# Side-chain swaps in a minibinder against a Streptomyces HEAT repeat protein

The target is a HEAT repeat domain-containing protein from Streptomyces.

Target sequence: MTGPKSPTAWIESARQELDAPDAGRRDSCLEVVSDVLETGLLARDDAARDDAVRVVERLVAVALSDEGYELRESALHALCTATAPYELTHRVVAPLAAADGMEPLLLEYVLGVLGATGDRAALPAVGRFLRHHDSGVRREAADAVKELRWRLHPAREGTA

Starting minibinder: SLRIVREILRAIWREVGDDEIYIRILRRLLRRFGGILSEEVRLLIIRFLRIYQFRYDYRRRRGGRRRR

The predicted pose of the binder on its target:
């Protein structure tokens, strides 16, 4: 069985556009990436899934880069959107744990993404924000801890 | 399974196509069925609420820019 042409051609183009010298082009590309990730179509075959992982890794790098607020927000927005159709592994998003000093709204995105991993390795990173001065950050940290704790308990209601 | 629930939630989004309406539907699902849903399913719905609330707020900050 020959597979159809992969939808990954847009992914390679998007990866190149994320390196464009114009910030406006990079931001537009991040919006396209967010839309494609939202579809969940990249989760439907292994090659597309591997390409999605590479895009996610690039989004993490942008979020942690010296880019302006709007580009970092766009990257984090795309990452957060990706947690709907995909189960992102902690390894892929773990660098977000070093998001010290980020603006509060950006931290809320980071906490949501780390909480969505279901990995206990994320607990120290999210837990240190439980006493953050911003109430939105504190709320997201609490939600992330709650989600992680549930996912880490032995399945009590996992009923087979 | 949780995969099936995720697919259902995403199908509802595709039918609705509006962040604000979708958020209201998800909240209604939690209110009406929260007592009989497994904790796993409840947490998945809550995560989708957070995702789509972030999207709604993001778009309002960007002047209501539409996808595409």
């Amino acid at each position: 069985m020959t597979g159809p042409k992969s939808p990954t051609a847009w992914i390679e183009s998007a990866r190149q556009e994320l390196d464009a010298p114009d910030a406006g082009r990079r931001d537009s590309c991040l919006e396209v990436v967010s839309d494609v990730l939202e579809t969940g179509l990249l989760a439907r075959d292994d090659a597309a899934r591997d390409d999605a992982v590479r895009v996610v890794e690039r989004l993490v790098a942008v979020a942690l880069s010296d880019e302006g607020y709007e580009l970092r927000e766009s990257a984090l927005h795309a990452l957060c959107t990706a947690t709907a159709p995909y189960e992102l592994t902690h390894r892929v998003v773990a660098p977000l744990a070093a998001a010290d000093g980020m603006e509060p709204l950006l931290l809320e995105y980071v906490l949501g993404v780390l909480g969505a991993t279901g990995d206990r390795a994320a607990l120290p990173a999210v837990g240190r924000f439980l006493r953050h001065h911003d109430s939105g950050v504190r709320r997201e940290a609490a939600d992330a801890v709650k989600e992680l704790r549930w996912r880490l308990h032995p399945a009590r209601e996992g009923t087979a | 399974s949780l995969r099936i629930v995720r697919e259902i939630l995403r199908a509802i989004w595709r039918e609705v196509g509006d962040d604000e309406i979708y958020i209201r539907i998800l909240r209604r699902l939690l209110r009406r069925f929260g007592g009989i849903l497994s904790e796993e399913v409840r947490l998945l719905i809550i995560r989708f609420l957070r995702i789509y609330q972030f999207r709604y707020d993001y778009r309002r900050r960007r002047g209501g820019r539409r996808r595409r």

Every structure and outcome here is computed: a prediction of the interface, not an experiment, decides each comparison.

## Trial 1: Y58R

The Y58R swap is predicted to leave this binder better able to bind the target. On the binder's third helix, Tyr58 hydrogen-bonds to the target's Glu31 and Ser74 and rests against Glu73 and His77. Arginine keeps these partners and turns the Glu31 link into a salt bridge, while binder Trp13 loses its hold on target Glu38. A positive charge probably suits this acidic patch better than a neutral ring. This variant becomes the current lead.

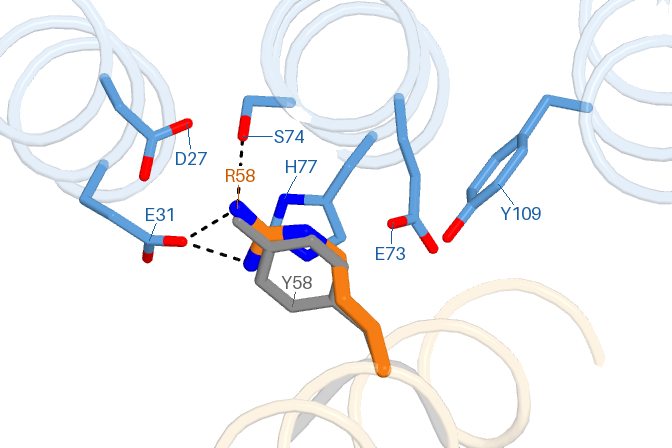
Y58R near target Glu31, Glu73, Ser74 and His77, with the old side chain gray, the new one orange and target residues blue. Throughout, dashed lines are the polar contacts of just the one model drawn; the text counts only contacts that most of the models share.

## Trial 2: R6W+R55K+R58W

Against the target, the R6W+R55K+R58W form is predicted to perform worse than the current lead. Tryptophan at position 6, on helix 1, gives up a salt bridge to target Glu87, and at 58 it gives up the one to Glu31. Lys55 preserves arginine's bridge to target Glu38. The lost charge pairs are a plausible cause, though no swap is tested alone.

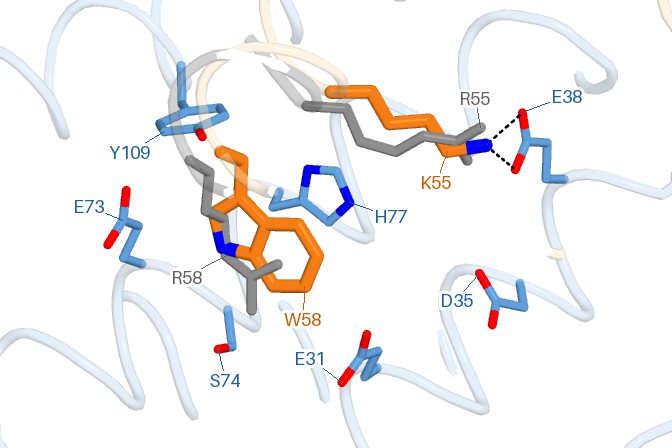
R58W and R55K beside target Glu31, Glu38, Glu73 and His77.

## Trial 3: R10L+F48Y+I51V

With R10L+F48Y+I51V, predicted binding goes up. Leu10 loses arginine's hydrogen bonds to the target backbone at Glu38 and Thr39, and Tyr48 sits against target Ala84 as phenylalanine does. On helix 3, Val51 nestles among target Cys80, Thr81 and Ala84, where the lead's isoleucine meets only Ala84. A closer fit there may help, but the credit belongs to the set, and all three swaps are carried forward.

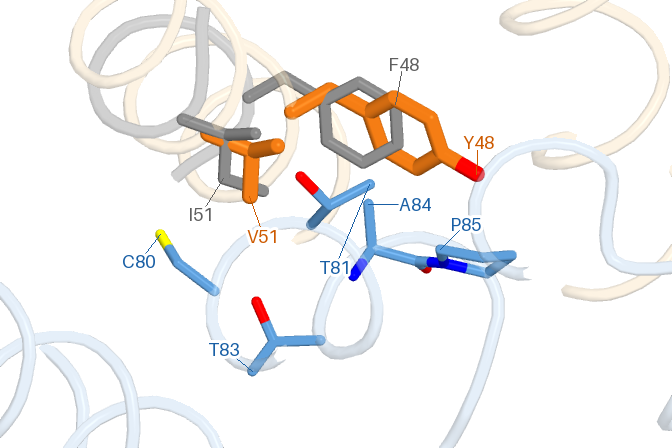
I51V and F48Y with target Cys80, Thr81 and Ala84.

## Trial 4: R62K

The R62K variant is expected to be less able to bind the target. Near the end of helix 3, Arg62 forms salt bridges with target Asp27 and Glu73 and hydrogen-bonds to Ser74 and the Glu70 backbone. Lysine only grazes this site. Since the charge is unchanged, the likely difference is arginine's broad guanidinium group, which can engage several partners at once. Arg62 stays.

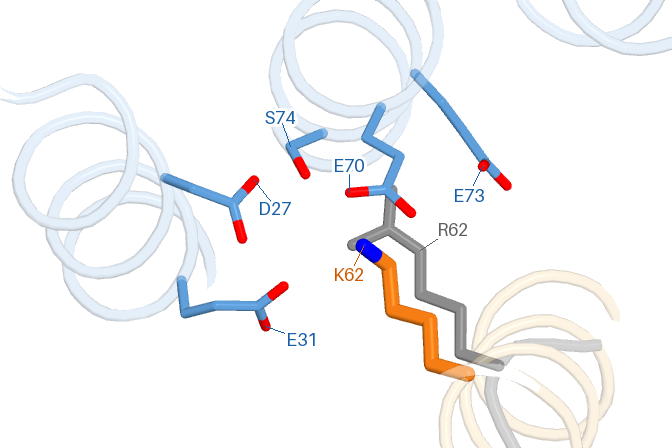
R62K among target Asp27, Glu70, Glu73 and Ser74.

## Trial 5: W13S+R50K

In the model, the W13S+R50K form performs better than the current lead. Binder position 13 makes only glancing contact with target Glu38 before and after. At 50, arginine bridges to target Glu147, whereas lysine pairs with Glu140 and Asp143. Binder Leu10 also settles against target Glu38 and Thr39. Either the new pairing or the removal of a bulky ring could explain the gain, and both swaps join the lead.

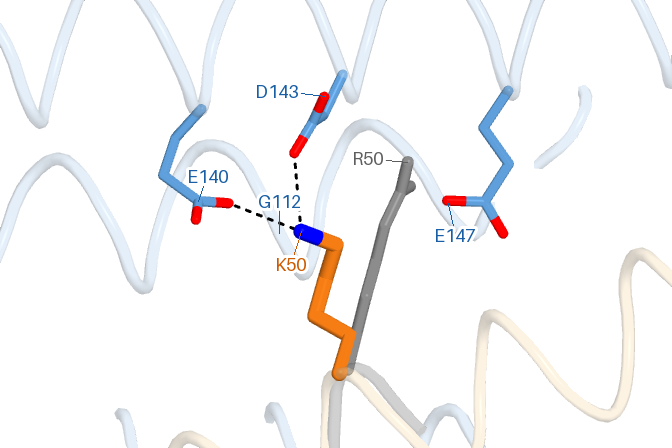
R50K with target Glu140, Asp143 and Glu147.

## Trial 6: Y52H+R58K

With Y52H+R58K, computed binding drops sharply. His52 loses tyrosine's hydrogen bond and close contact with target Glu38. Lys58 retains the salt bridge to target Glu31 and the hydrogen bond to Ser74. The visible loss is therefore at 52, although a cost from the lysine cannot be excluded. Neither swap is kept.

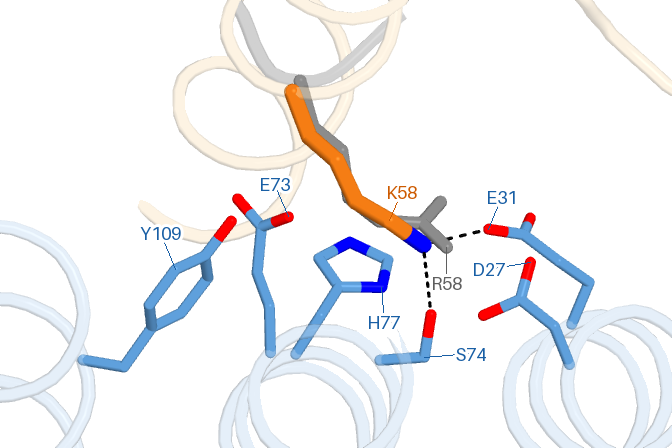
R58K near target Glu31, Glu73, Ser74 and His77.

## Trial 7: S13P+L43Y

The S13P+L43Y swaps are predicted to leave the binder less able to bind. Leu43 touches target Trp150, and tyrosine keeps that contact while adding hydrogen bonds to Glu147 and Arg151. However, binder Arg47 loses its bond to the backbone of target Gly112. Pro13 makes no lasting contact, and proline may strain helix 1 because it lacks a backbone amide hydrogen. The contacts do not settle the cause, and the lead is unchanged.

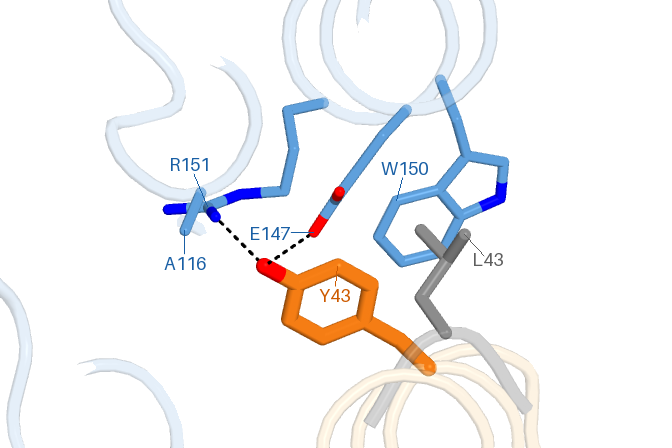
L43Y beside target Glu147, Trp150 and Arg151.

## Trial 8: R58Q+R65M

Against the target, the R58Q+R65M form is modelled as far worse than the current lead. Neutral Gln58 still leans on target His77 but loses arginine's links to Glu31, Glu73 and Ser74. Position 65 lies in a binder loop and does not engage the target with either side chain, so the damage probably comes from 58. The pair is discarded.

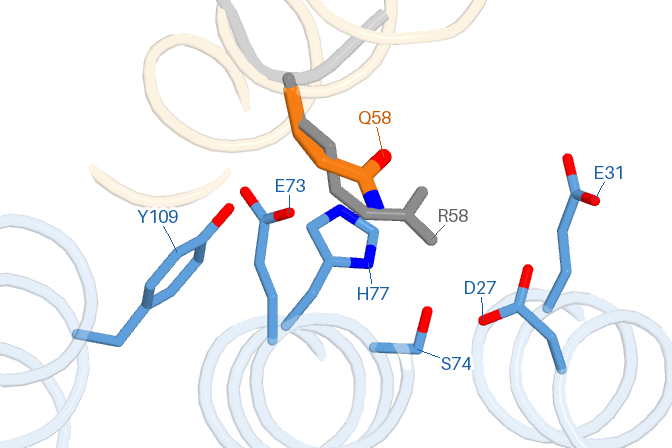
R58Q with target Glu31, Glu73, Ser74 and His77.

## Trial 9: L43V+R58L+R61L

With L43V+R58L+R61L, predicted binding falls steeply, and the binder shifts on the target. Val43 loses touch with target Trp150. Leu58 leaves target Glu31 for Glu108 and Tyr109, while Leu61 forfeits arginine's salt bridge to target Glu73 and hydrogen bond to Tyr109. Hydrophobic side chains seem unable to anchor this end of helix 3 on an acidic surface. None of the swaps is retained.

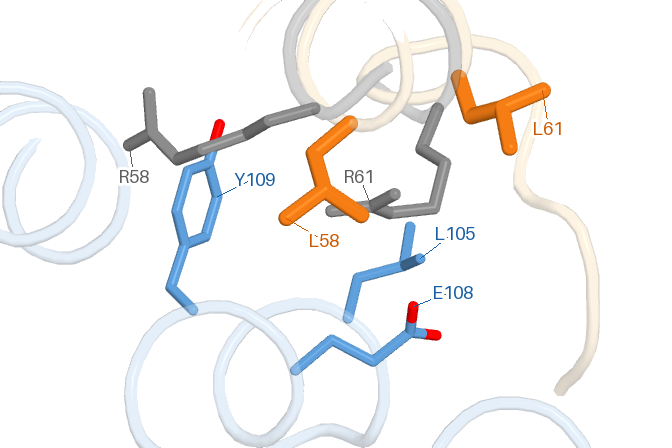
R58L and R61L near target Leu105, Glu108 and Tyr109, with the old binder overlaid on the new pose.

## Trial 10: L43A+V51I+R58K

The L43A+V51I+R58K variant is expected to bind less well than the current lead. Ala43 still meets target Trp150, and Ile51 has the same neighbours as valine. Lys58 keeps the bridge to target Glu31 but this time lacks the Ser74 hydrogen bond, and binder Arg6 loses its bridge to target Glu87. These small losses may add up, with no clear culprit. The lead stands.

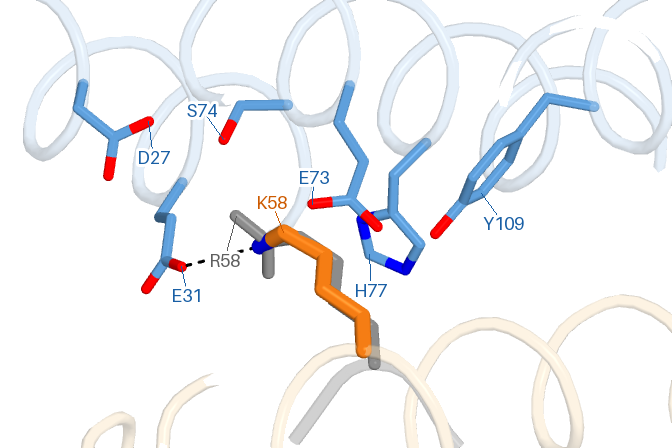
R58K alongside target Glu31, Ser74 and His77.

## Trial 11: R55Y

The R55Y form is predicted to perform far worse than the current lead. Arg55, on helix 3, forms a salt bridge with target Glu38. Tyrosine lies against the target's Glu38, His77 and Thr81 and hydrogen-bonds to Thr81, but cannot pair charges. Binder Arg58 and Arg62 also lose some contact. The added surface apparently cannot replace the salt bridge, so Arg55 remains.

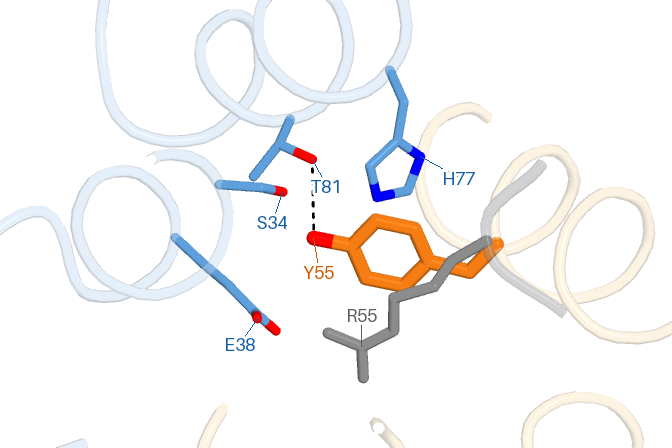
R55Y with target Glu38, His77 and Thr81.

## Trial 12: Y52K

With Y52K, modelled binding goes down. Tyr52 both hydrogen-bonds to target Glu38 and lies against it. Lysine offers a salt bridge instead, and binder Val51 slips away from target Ala84. Taken with the histidine variant, this suggests that tyrosine's reach and packing matter here, and that a positive charge is no automatic gain beside an acid. Tyr52 is kept.

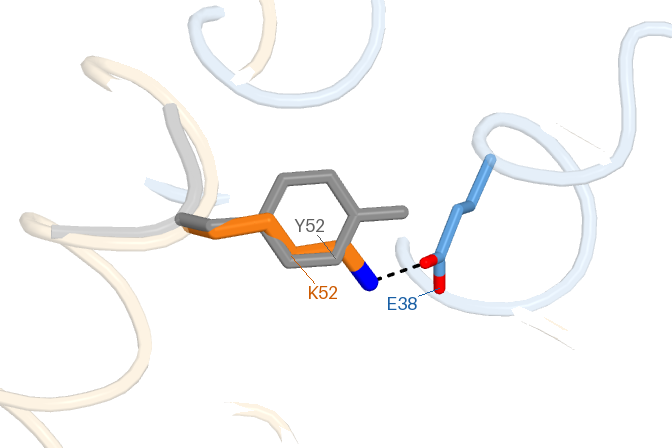
Y52K next to target Glu38.

## Trial 13: V51Y

The V51Y swap is predicted to leave the binder much less able to bind. Valine fits against target Cys80, Thr81 and Ala84, whereas tyrosine keeps only Thr81 of these and extends to Glu38. Binder Arg6 also loses its links to target Ala84 and Glu87. The ring is probably too large for this snug site, and the lead keeps valine.

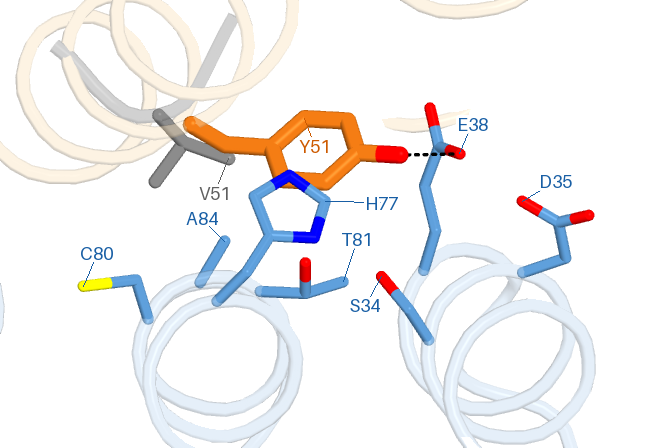
V51Y among target Glu38, Cys80, Thr81 and Ala84.

## Trial 14: Y48W+R55E+R62K

Against the target, the Y48W+R55E+R62K form is computed to fare far worse than the current lead. Trp48 adds a hydrogen bond to the backbone of target Ala84. Glu55, however, loses the bridge to target Glu38 and brings a negative charge to an acidic region, while Lys62 trades arginine's network for a bridge to target Glu70. The earlier single swaps point to 55 and 62 as likely causes, leaving the effect of Trp48 unknown. All three are dropped.

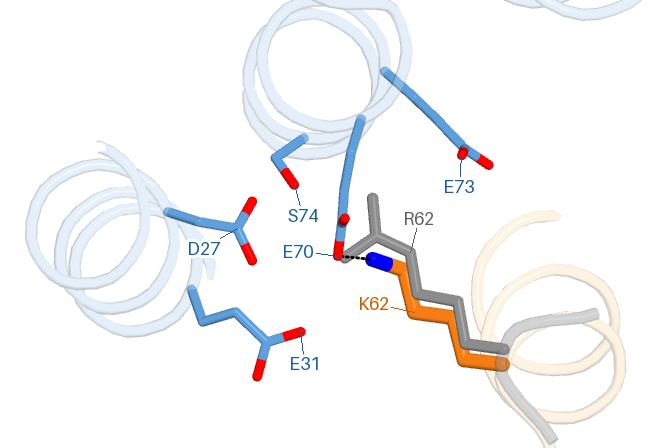
R62K near target Asp27, Glu70, Glu73 and Ser74.

## Trial 15: R6M+V51M

With R6M+V51M, expected binding declines by a large margin. Met6 stays against target Pro85 but loses the Glu87 salt bridge and the bond to the Ala84 backbone. Met51 loses target Cys80, and binder Arg47 gives up hydrogen bonds to target Thr83 and Gly112. A longer side chain at 51 may disturb the fit, although either swap could contribute. The lead does not change.

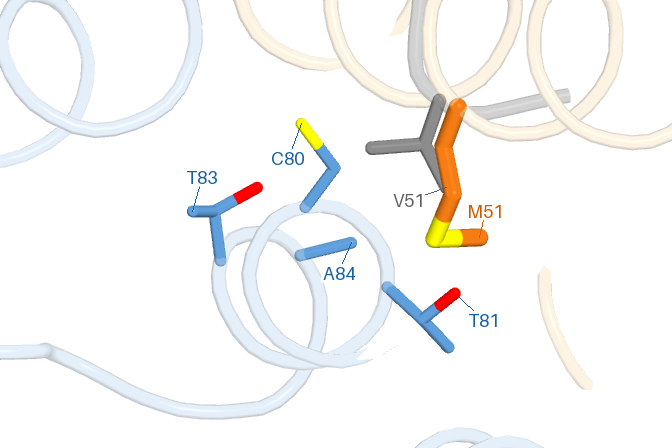
V51M with target Cys80, Thr81, Thr83 and Ala84.

## Trial 16: R61Q

The R61Q variant is predicted to be less able to bind the target. Arg61 bridges to target Glu73, hydrogen-bonds to Tyr109 and lies along Leu105, while glutamine merely brushes Leu105. Binder Arg58 and Arg62 pick up bridges to target Glu73 and Glu31, respectively, but these apparently do not make up for the lost reach and charge. Arg61 is retained.

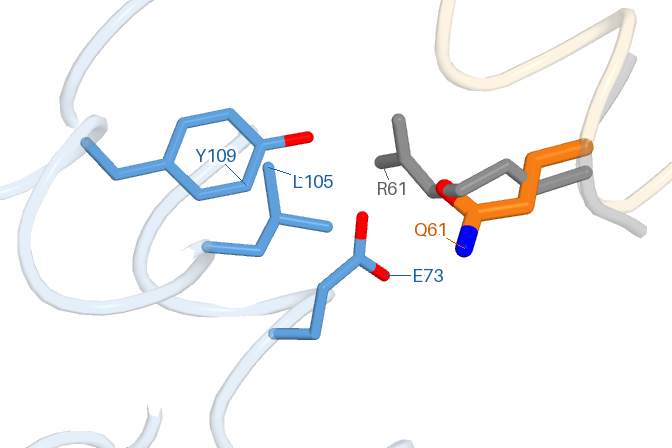
R61Q beside target Glu73, Leu105 and Tyr109.

## Trial 17: R6K

In the prediction, the R6K form performs on a par with the current lead. Lysine stays against target Pro85, moves the backbone hydrogen bond from Ala84 to Pro85, and lacks the Glu87 salt bridge. That bridge thus appears dispensable, at least when a positive side chain still bonds to the backbone here. With no clear gain, Arg6 stays.

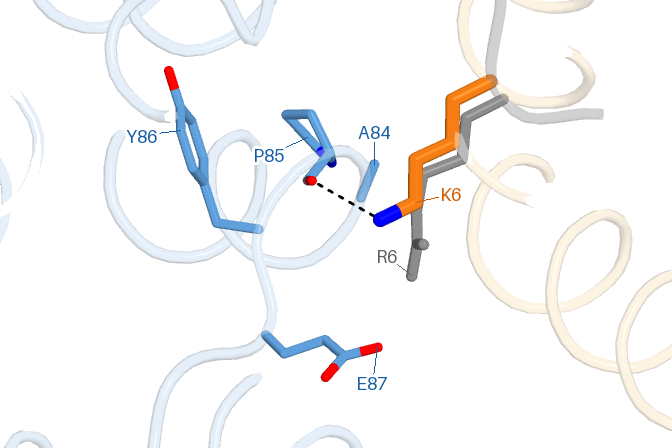
R6K with target Ala84, Pro85 and Glu87.

## Trial 18: R42W

With R42W, predicted binding stays about where it is. Arg42, early in helix 3, has no consistent partner on the target. Tryptophan reaches target Trp150, and binder Leu43 gains contact with target Arg151. These additions may be too exposed at the rim of the interface to matter, and the swap is not adopted.

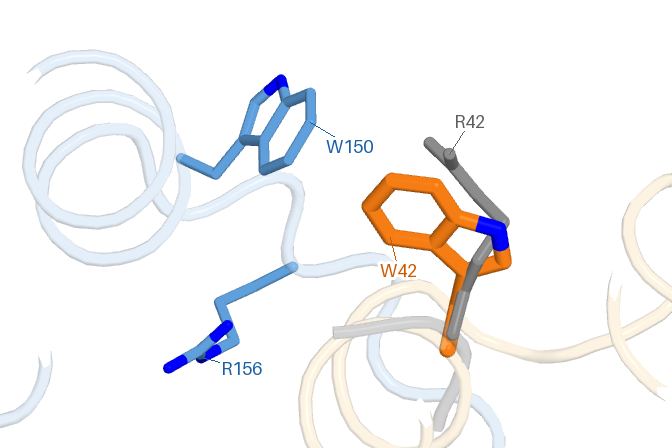
R42W near target Trp150 and Arg156.

## The resulting design

The best design is the lead from trial 5, carrying R10L+W13S+F48Y+R50K+I51V+Y58R. It is predicted to bind far better than the starting minibinder, and its interface is modelled with confidence.

Final sequence: SLRIVREILLAISREVGDDEIYIRILRRLLRRFGGILSEEVRLLIIRYLKVYQFRYDRRRRRGGRRRR

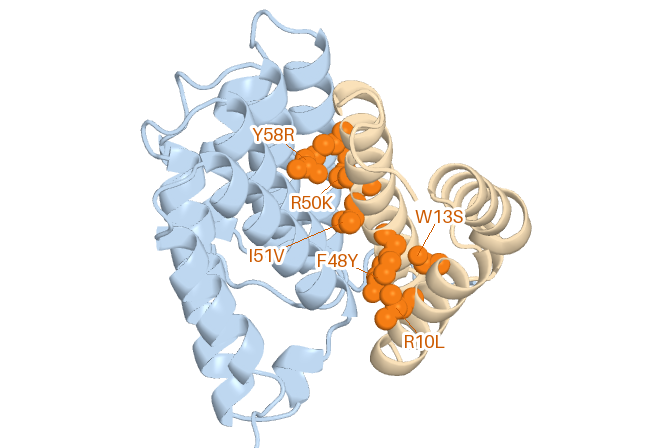
The whole final complex, with the target pale blue, the binder pale orange and side chains that differ from the start as orange spheres.

## What this target wants from a binder

The predictions favor a positively charged helix 3 laid along the target's acidic surface. Binder Arg55 pairs with target Glu38, Arg58 with Glu31, Arg61 with Glu73, and Arg62 with Asp27 and Glu73. Single swaps support arginine at each of these positions, and at 62 even lysine falls short. Further along the target, Glu140 and Asp143 pair with binder Lys50, which arrives as part of a favorable pair of swaps.

The modelled interface also depends on fit. It favors a small hydrophobic side chain, valine, at binder position 51 against target Cys80, Thr81 and Ala84, and tyrosine at 52 against target Glu38. Binder Leu10, Leu43 and Tyr48 supply further packing, though their separate contributions are unresolved. Binder Ile46, Arg47 and Phe54 also contact the target but are never varied. Position 6 accepts either arginine or lysine.

The predictions argue against removing positive charge from the far end of helix 3, enlarging position 51, or replacing Tyr52 with lysine just to gain a salt bridge. Extra aromatic contact near target Trp150 brings no predicted benefit in the variants tried, so a new contact is best judged by where it sits and what it displaces.